# A nanobody against RecX, swap by swap

## The starting design

The target is the regulatory protein RecX from Ligilactobacillus agilis, possibly just one domain of it.

Target sequence: MQGDARKGAIEEYAARQSAYARQEERVKTIKGLVKLNFTKEQIIDFLTQNLNLSQQEADNAYNQAMATA

Starting nanobody: EVQLVESGGGLVQPGGSLRLSCAASGGSISDGPVGWFRQAPGKEREFVAAIDLREGETAYADSVKGRFTISADNSKNTAYLQMNSLKPEDTAVYYCAKPRDRYTLDWGQGTLVTVSS

Co-folded model of the target and the binder:
Amino acid sequence: MQGDARKGAIEEYAARQSAYARQEERVKTIKGLVKLNFTKEQIIDFLTQNLNLSQQEADNAYNQAMATA
Amino acid sequence: EVQLVESGGGLVQPGGSLRLSCAASGGSISDGPVGWFRQAPGKEREFVAAIDLREGETAYADSVKGRFTISADNSKNTAYLQMNSLKPEDTAVYYCAKPRDRYTLDWGQGTLVTVSS
Repeated sequence: MQGDARKGAIEEYAARQSAYARQEERVKTIKGLVKLNFTKEQIIDFLTQNLNLSQQEADNAYNQAMATA
Repeated sequence: EVQLVESGGGLVQPGGSLRLSCAASGGSISDGPVGWFRQAPGKEREFVAAIDLREGETAYADSVKGRFTISADNSKNTAYLQMNSLKPEDTAVYYCAKPRDRYTLDWGQGTLVTVSS
């Protein structure tokens, strides 16, 4: 029981770290695309059609990228 | 409507080089940005490099800086991605993309690059 709980916690931590890395990469991508004059709408299209994000998730990612310098 | 065709992919050993081409028709590569993206099996499609010929601006993903160079030839309506010092991690289908309109992108069908010994 205790070993299973410890294993589950490690797996949860690893999953969270992977999600953070994906999110950081998305932010860098969005910033690069904005610098190169892709429109917000084109970027959202990429996030939804090619990364399979929901509209809300894509909006959130875009807003996060624009909020960081 | 712009049609994009990627070519130049293939099998190459680590440390090797390839040059990808993205030939456009039905529109000009010089009227806006052109980007290269890639997608490895089981992974999200990711940005690699882009160029905006109007401004001469380029951008690169951190993972390819110093190894990849994007360029374009207006007379051939073609963008290029020169890939040097290739690593197994660069194995992916490479896609080029260009704005179709304010809202959407046009994509090519992709060209496969495999880096393996």

Numbering is sequential along each chain, with no antibody scheme applied. All structures and binding outcomes here come from computer prediction, not experiment.

The nanobody uses its framework as well as its loops. Framework residues Phe37, Phe47 and Trp107 cover a patch formed by target Thr29, Leu33 and Phe46, while binder Glu44 pairs with target Arg26. CDR2 meets target Leu36 and Asn37, and CDR3 runs from target Phe38 to Asp45.

Each mutant is built on and compared with the reference, the best design so far. Swaps always name binder residues.

## CDR2 beside target Leu36

Q: Ala59 in CDR2 rests against target Leu36. Is predicted binding preserved, improved or reduced following p.Ala59Ile?

A: Greatly reduced. The model finds no convincing placement for the mutant. Isoleucine would normally suit a leucine neighbor, so the likely problem is too little room for a branched side chain.

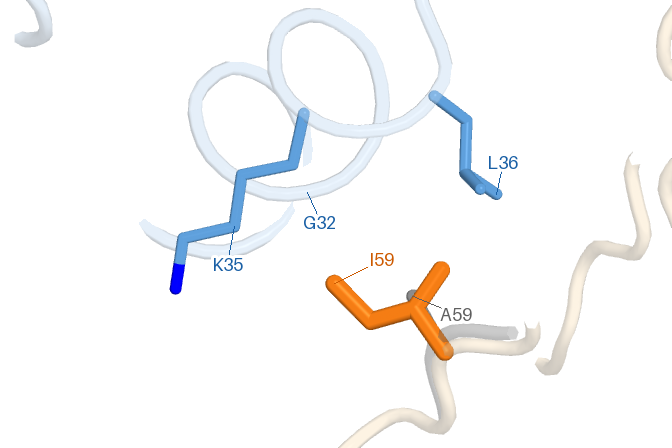
The p.Ala59Ile swap near target Gly32, Lys35 and Leu36, with the old side chain gray, the new one orange and target residues blue. Dashes in these pictures mark polar contacts in a single prediction; the text follows the consensus of the predictions, so the two can differ.

Q: In CDR2, Arg54 grazes target Asn37 and Glu57 grazes target Lys35 and Leu36. In CDR3, Asp101 makes a backbone hydrogen bond with target Gln42. Is p.Arg54Ser + p.Glu57Trp + p.Asp101Val a predicted upgrade?

A: No, it's a large downgrade, with no reliable pose. Tryptophan may crowd the edge of the site, or valine may reshape CDR3, but the swaps cannot be judged separately.

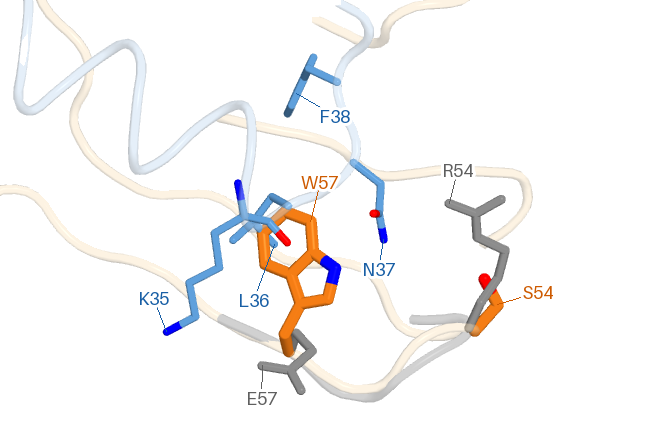
The p.Glu57Trp and p.Arg54Ser swaps laid onto the reference pose, near target Lys35, Leu36, Asn37 and Phe38.

## CDR3 along target Gln42 and Asp45

Q: Thr104 in CDR3 lies against target Asp45. Is the target expected to be bound less tightly after p.Thr104Arg?

A: No, more tightly, and this becomes the reference. Arg104 still leans on target Asp45. No salt bridge appears, but a positive charge plausibly suits this acidic stretch of helix.

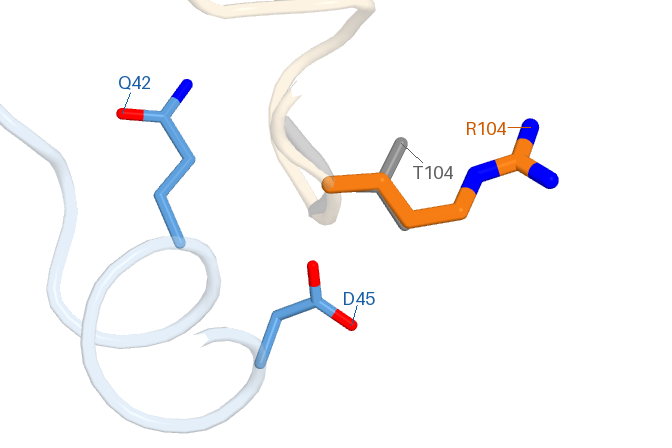
The p.Thr104Arg swap beside target Gln42 and Asp45.

Q: Glu57 only brushes target Lys35 and Leu36, while Pro99 in CDR3 sits on target Phe38 and Gln42. What happens to predicted binding following p.Glu57Lys + p.Pro99Gly?

A: It improves, and both swaps are carried forward. Lys57 remains peripheral, Gly99 keeps only a faint touch on target Gln42, and binder Pro33 gains contact with target Asn37. These contacts do not readily explain the gain, and neither swap can claim it alone.

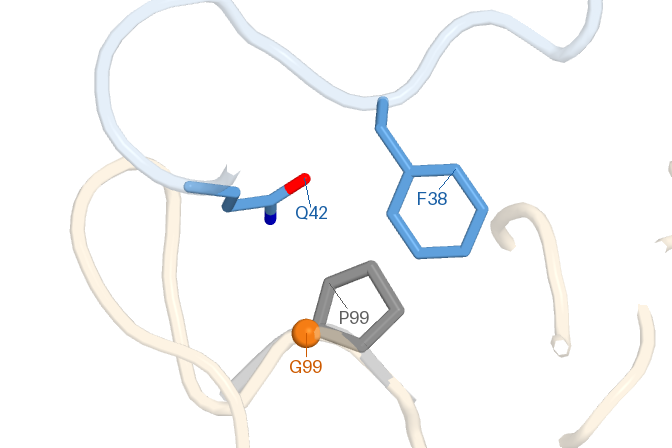
The p.Pro99Gly swap beside target Phe38 and Gln42.

Q: Asp52 in CDR2 hydrogen-bonds to target Asn37. Leu105 in CDR3 nestles against target Phe38 and Gln42, with a backbone hydrogen bond to target Asp45. Is p.Asp52Gly + p.Leu105Phe a computed upgrade?

A: No, it's a steep downgrade, and the complex cannot be placed with any certainty. Glycine removes the hydrogen-bonding side chain, while phenylalanine may overfill the leucine's space. Either could be responsible.

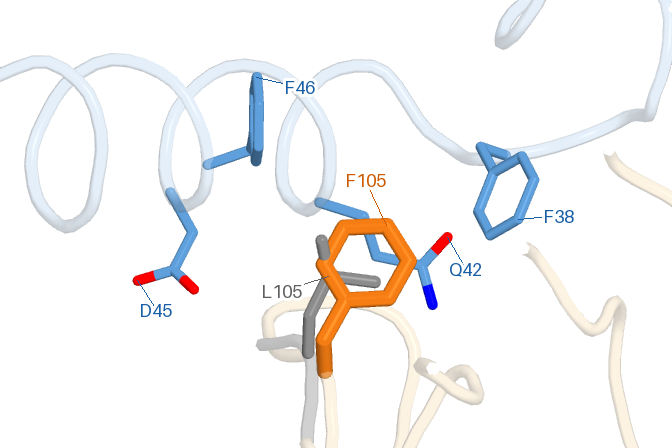
The p.Leu105Phe swap among target Phe38, Gln42, Asp45 and Phe46.

## Around the target's Asn37 to Thr39 loop

Q: Asp52 holds its hydrogen bond to target Asn37. Is the target predicted to be bound less tightly after p.Asp52Val alone?

A: Yes, less tightly. Val52 settles against target Leu36 but cannot make the bond, and binder Pro33 loses a contact with that leucine. The polar link seems worth more than the added hydrophobic contact.

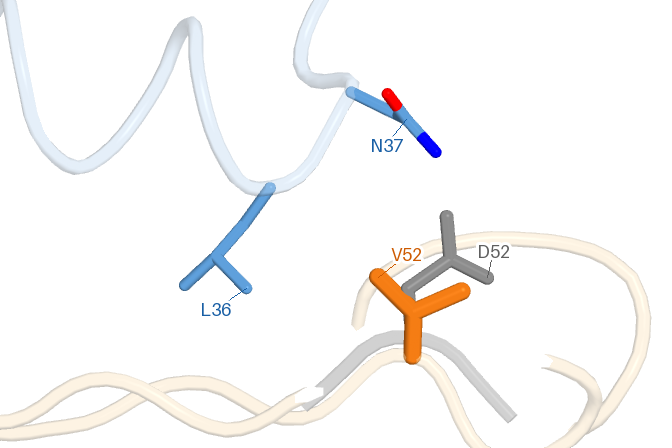
The p.Asp52Val swap beside target Leu36 and Asn37.

Q: Ala59 contacts target Leu36. Arg102 in CDR3 has a backbone hydrogen bond with target Thr39 and a salt bridge with target Glu41. Is modelled binding preserved, improved or reduced following p.Ala59Gly + p.Arg102Glu?

A: Improved, and both swaps join the reference. Glu102 keeps the backbone bond but gives up the salt bridge. Gly59 hardly reaches target Leu36, and binder Pro33 loses contact with it. Lost contacts do not explain a gain, though a preference for smallness at 59 would fit the isoleucine result.

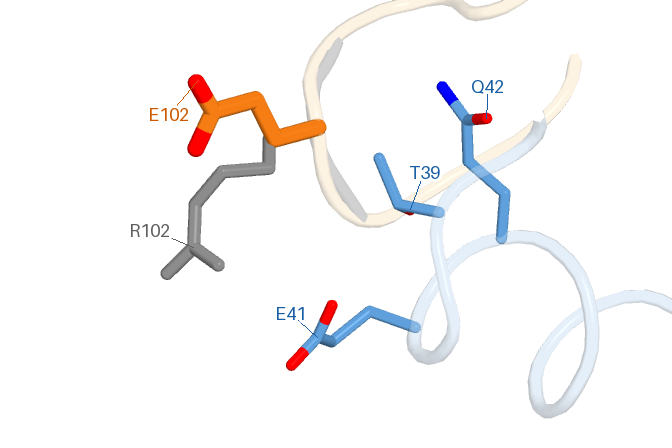
The p.Arg102Glu swap near target Thr39, Glu41 and Gln42.

Q: Glu102 meets target Thr39 through a backbone hydrogen bond. Is p.Glu102Leu a predicted upgrade?

A: No, it's a sideways move, so Glu102 stays. Leucine preserves the bond and adds some packing on target Thr39. Since arginine, glutamate and leucine all keep this bond, the backbone probably matters more here than charge.

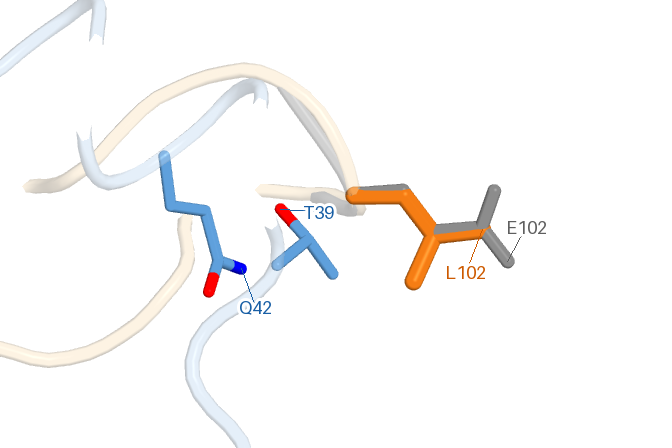
The p.Glu102Leu swap beside target Thr39 and Gln42.

## The loops flanking target Phe38

Q: Val34 in CDR1 skims target Phe38, while Leu105 engages target Phe38, Gln42 and Asp45. Is looser binding expected after p.Val34Ile + p.Leu105Ser?

A: Yes, much looser. Ile34 makes no lasting contact, and Ser105 only grazes target Gln42 and Asp45. Binder Arg104 also leaves target Asp45, although binder Phe47 picks up target Leu36. Small, polar serine probably leaves a hydrophobic space unfilled, but the other swap may contribute.

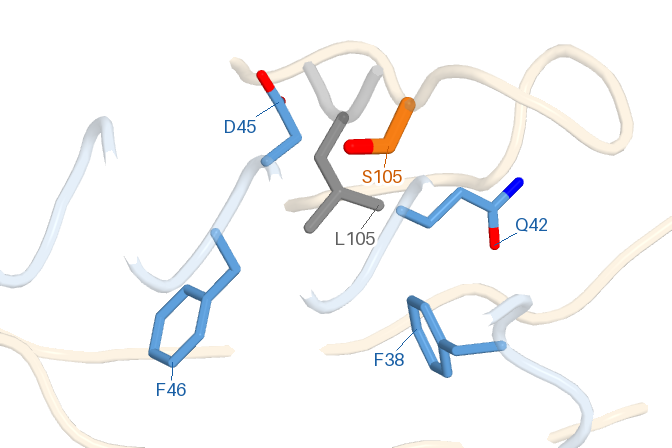
The p.Leu105Ser swap among target Phe38, Gln42, Asp45 and Phe46.

Q: Pro33 in CDR1 lies on target Asn37 and Phe38, Lys57 now hydrogen-bonds to the backbone of target Lys35, and Glu102 has its backbone bond with target Thr39. How does predicted binding fare following p.Pro33Met + p.Lys57Ile + p.Glu102Tyr?

A: It is sharply reduced, and no dependable pose emerges. Isoleucine cannot donate lysine's hydrogen bond, methionine lacks proline's rigidity, and tyrosine adds a bulky ring. Their shares of the loss are unknown.

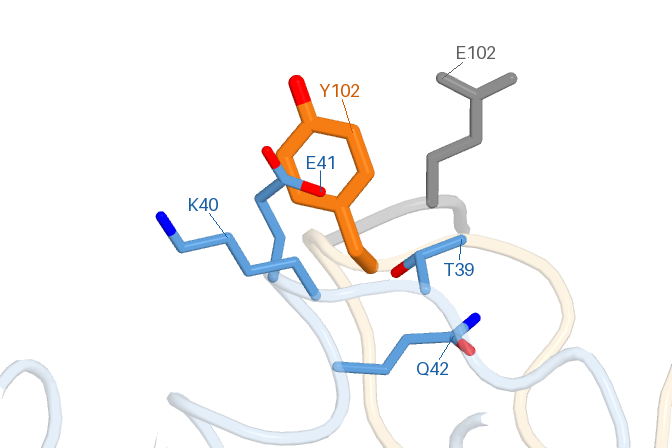
The p.Glu102Tyr swap laid onto the reference pose, near target Thr39, Lys40, Glu41 and Gln42.

Q: Arg54 lightly touches target Asn37, and Asp101 has a backbone hydrogen bond with target Gln42. Is p.Arg54Lys + p.Asp101Glu a modelled upgrade?

A: No, it's a downgrade, although both charges are kept. Lys54 has no steady partner and Glu101 scarcely reaches target Gln42, whose backbone bonding passes to binder Arg100 and Tyr103. Binder Glu102 loses target Thr39, Tyr103 loses target Glu41, and binder Phe47 trades target Thr29 for Leu36. CDR3 appears to have slipped along the surface.

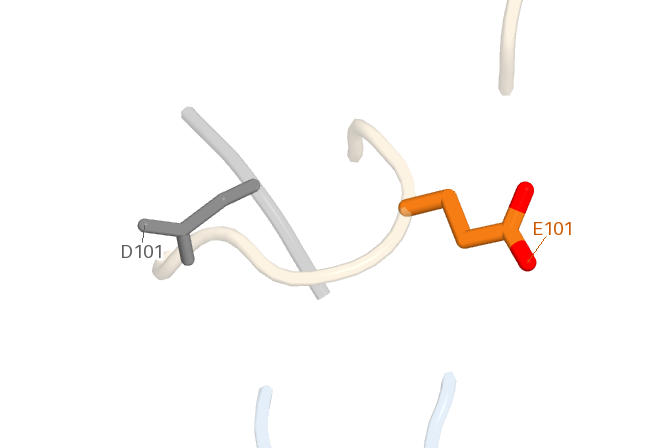
The p.Asp101Glu swap with the old binder laid onto the new pose, with no target residue near enough to draw.

## The base of CDR3 and the outer loops

Q: Ser28 in CDR1 and Leu53 in CDR2 make no steady target contact, and Gly99 just brushes target Gln42. Is the target expected to be bound less tightly after p.Ser28Ala + p.Leu53Gln + p.Gly99Pro?

A: No, more tightly, and all three swaps are kept. Pro99 again covers target Phe38 and Gln42, while Ala28 and Gln53 stay off the interface. Binder Phe47 gains target Gly32, and binder Pro33 lets go of target Asn37. Proline's packing and stiffness may help, but it was also removed in an earlier improvement, so its own contribution is uncertain.

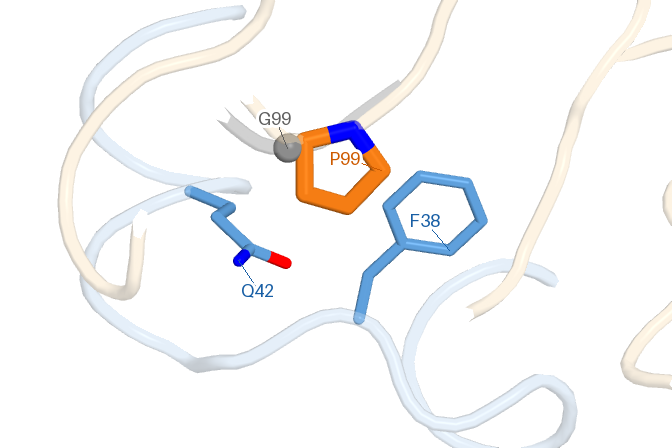
The p.Gly99Pro swap beside target Phe38 and Gln42.

Q: Pro99 rests on target Phe38 and Gln42. Is computed binding preserved, improved or reduced following p.Pro99Arg?

A: Reduced. Arg99 loses target Phe38 and only skims Gln42, while binder Lys57 loses its bond to the backbone of target Lys35. A long, charged chain seems a poor substitute for a compact ring against phenylalanine.

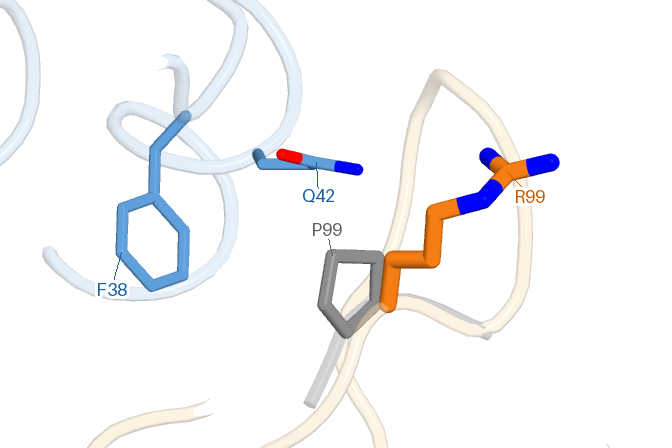
The p.Pro99Arg swap beside target Phe38 and Gln42.

Q: Arg54 grazes target Asn37, and Pro99 contacts target Phe38 and Gln42. Is p.Arg54Met + p.Pro99Ile a predicted upgrade?

A: No, it's a major downgrade, and the model cannot settle on a binding mode. Position 99 may need compactness more than hydrophobicity, which would fit glycine, proline and arginine too. The change at 54 could also be to blame.

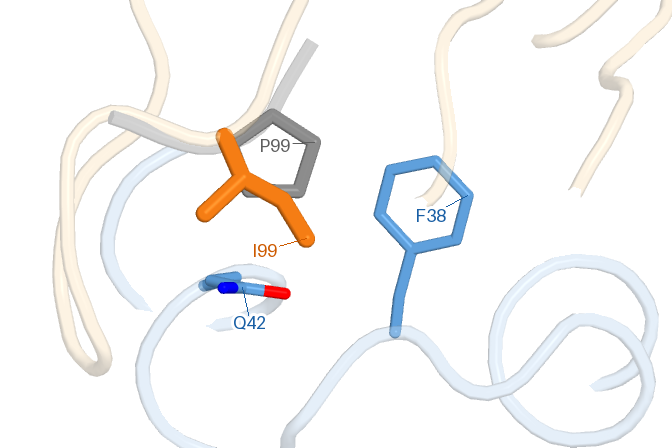
The p.Pro99Ile swap beside target Phe38 and Gln42.

## CDR1 and CDR2 at target Asn37 and Phe38

Q: Pro33 touches target Phe38, Asp52 bonds to target Asn37, and Leu105 engages target Phe38, Gln42 and Asp45. Is weaker binding predicted after p.Pro33Leu + p.Asp52Leu + p.Leu105Phe?

A: Yes, far weaker, and the nanobody shifts position. Leu33 lands on target Leu33 and Phe46, Leu52 on target Phe38, and Phe105 on target Thr29. Binder Glu44 leaves target Arg22, and binder Phe47 gains target Leu36 but loses a backbone bond with Thr29. Binder Glu46 escapes the like charge of target Glu25, yet the new hydrophobic contacts apparently cannot replace the original fit.

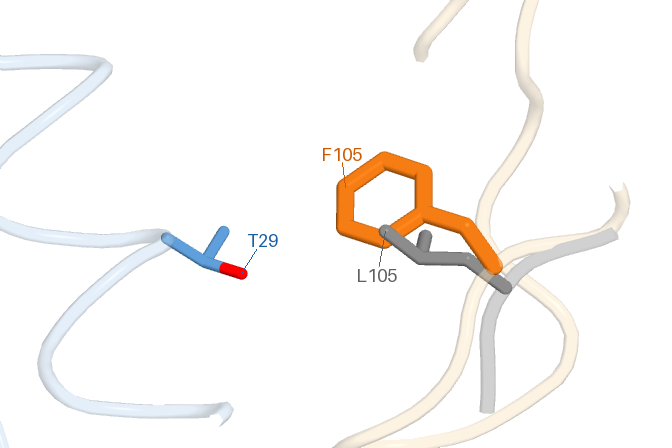
The p.Leu105Phe swap near target Thr29, with the old binder laid onto the new pose.

Q: Gly35 in CDR1 just reaches target Phe38, and Glu55 in CDR2 hydrogen-bonds to target Asn37. What becomes of predicted binding following p.Gly35Trp + p.Glu55His?

A: It is heavily reduced, with no trustworthy pose. Tryptophan may not fit where there was no side chain, and histidine may not reproduce glutamate's bond. Neither is tested alone.

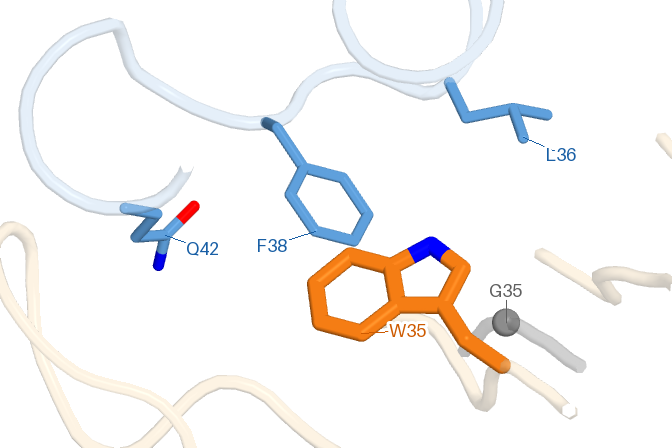
The p.Gly35Trp swap near target Leu36, Phe38 and Gln42.

Q: Asp52 hydrogen-bonds to target Asn37. Is p.Asp52Glu a computed upgrade?

A: No, it's a downgrade. Glu52 keeps the bond and presses on target Leu36 and Asn37, and binder Asp62 gains a salt bridge with target Lys28. However, binder Phe47 loses target Gly32 and its backbone bond with target Thr29. The extra length probably nudges the framework out of place, so this position seems to need both polarity and short reach.

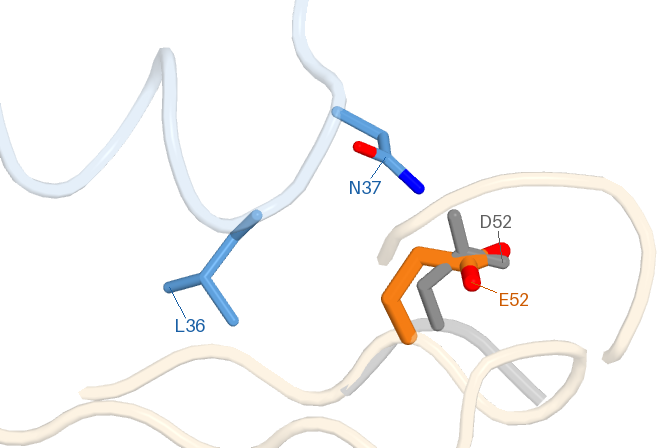
The p.Asp52Glu swap beside target Leu36 and Asn37.

## What RecX wants from a binder

The best design carries p.Ser28Ala + p.Leu53Gln + p.Glu57Lys + p.Ala59Gly + p.Arg102Glu + p.Thr104Arg, with Pro99 back as it began. It is predicted to bind far better than the starting design, in a well-defined pose.

Final nanobody: EVQLVESGGGLVQPGGSLRLSCAASGGAISDGPVGWFRQAPGKEREFVAAIDQREGKTGYADSVKGRFTISADNSKNTAYLQMNSLKPEDTAVYYCAKPRDEYRLDWGQGTLVTVSS

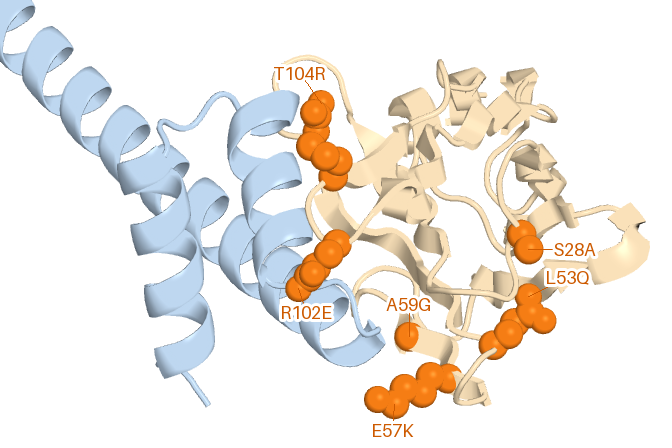
The whole final complex, with the target pale blue, the binder pale orange and side chains that differ from the start as orange spheres.

The predictions favor an aromatic framework face, with binder Phe37, Phe47 and Trp107 over target Thr29, Leu33 and Phe46, and binder Glu44 paired with target Arg26. These positions are never swapped, so their support comes from contacts alone.

In CDR2, the predictions favor short, acidic Asp52 for target Asn37 and a tiny residue at 59 beside target Leu36. Binder Glu55 and Lys57 add hydrogen bonds to target Asn37 and Lys35. Target Phe38 seems best met by compact Pro33 and Pro99 and by medium-sized, hydrophobic Leu105. Arginine at binder 104 is favored beside target Asp45, while 101 and 102 contribute backbone bonds, with 102 accepting glutamate or leucine about equally.

The clearest things to avoid are isoleucine at binder 59, arginine at 99, and a hydrophobic or longer side chain at 52. Bulk at 33 or 35 and resizing Leu105 also look unfavorable, though only in combined swaps. Overall, the models favor a close fit around target Leu36, Asn37 and Phe38 over larger side chains that merely add contact.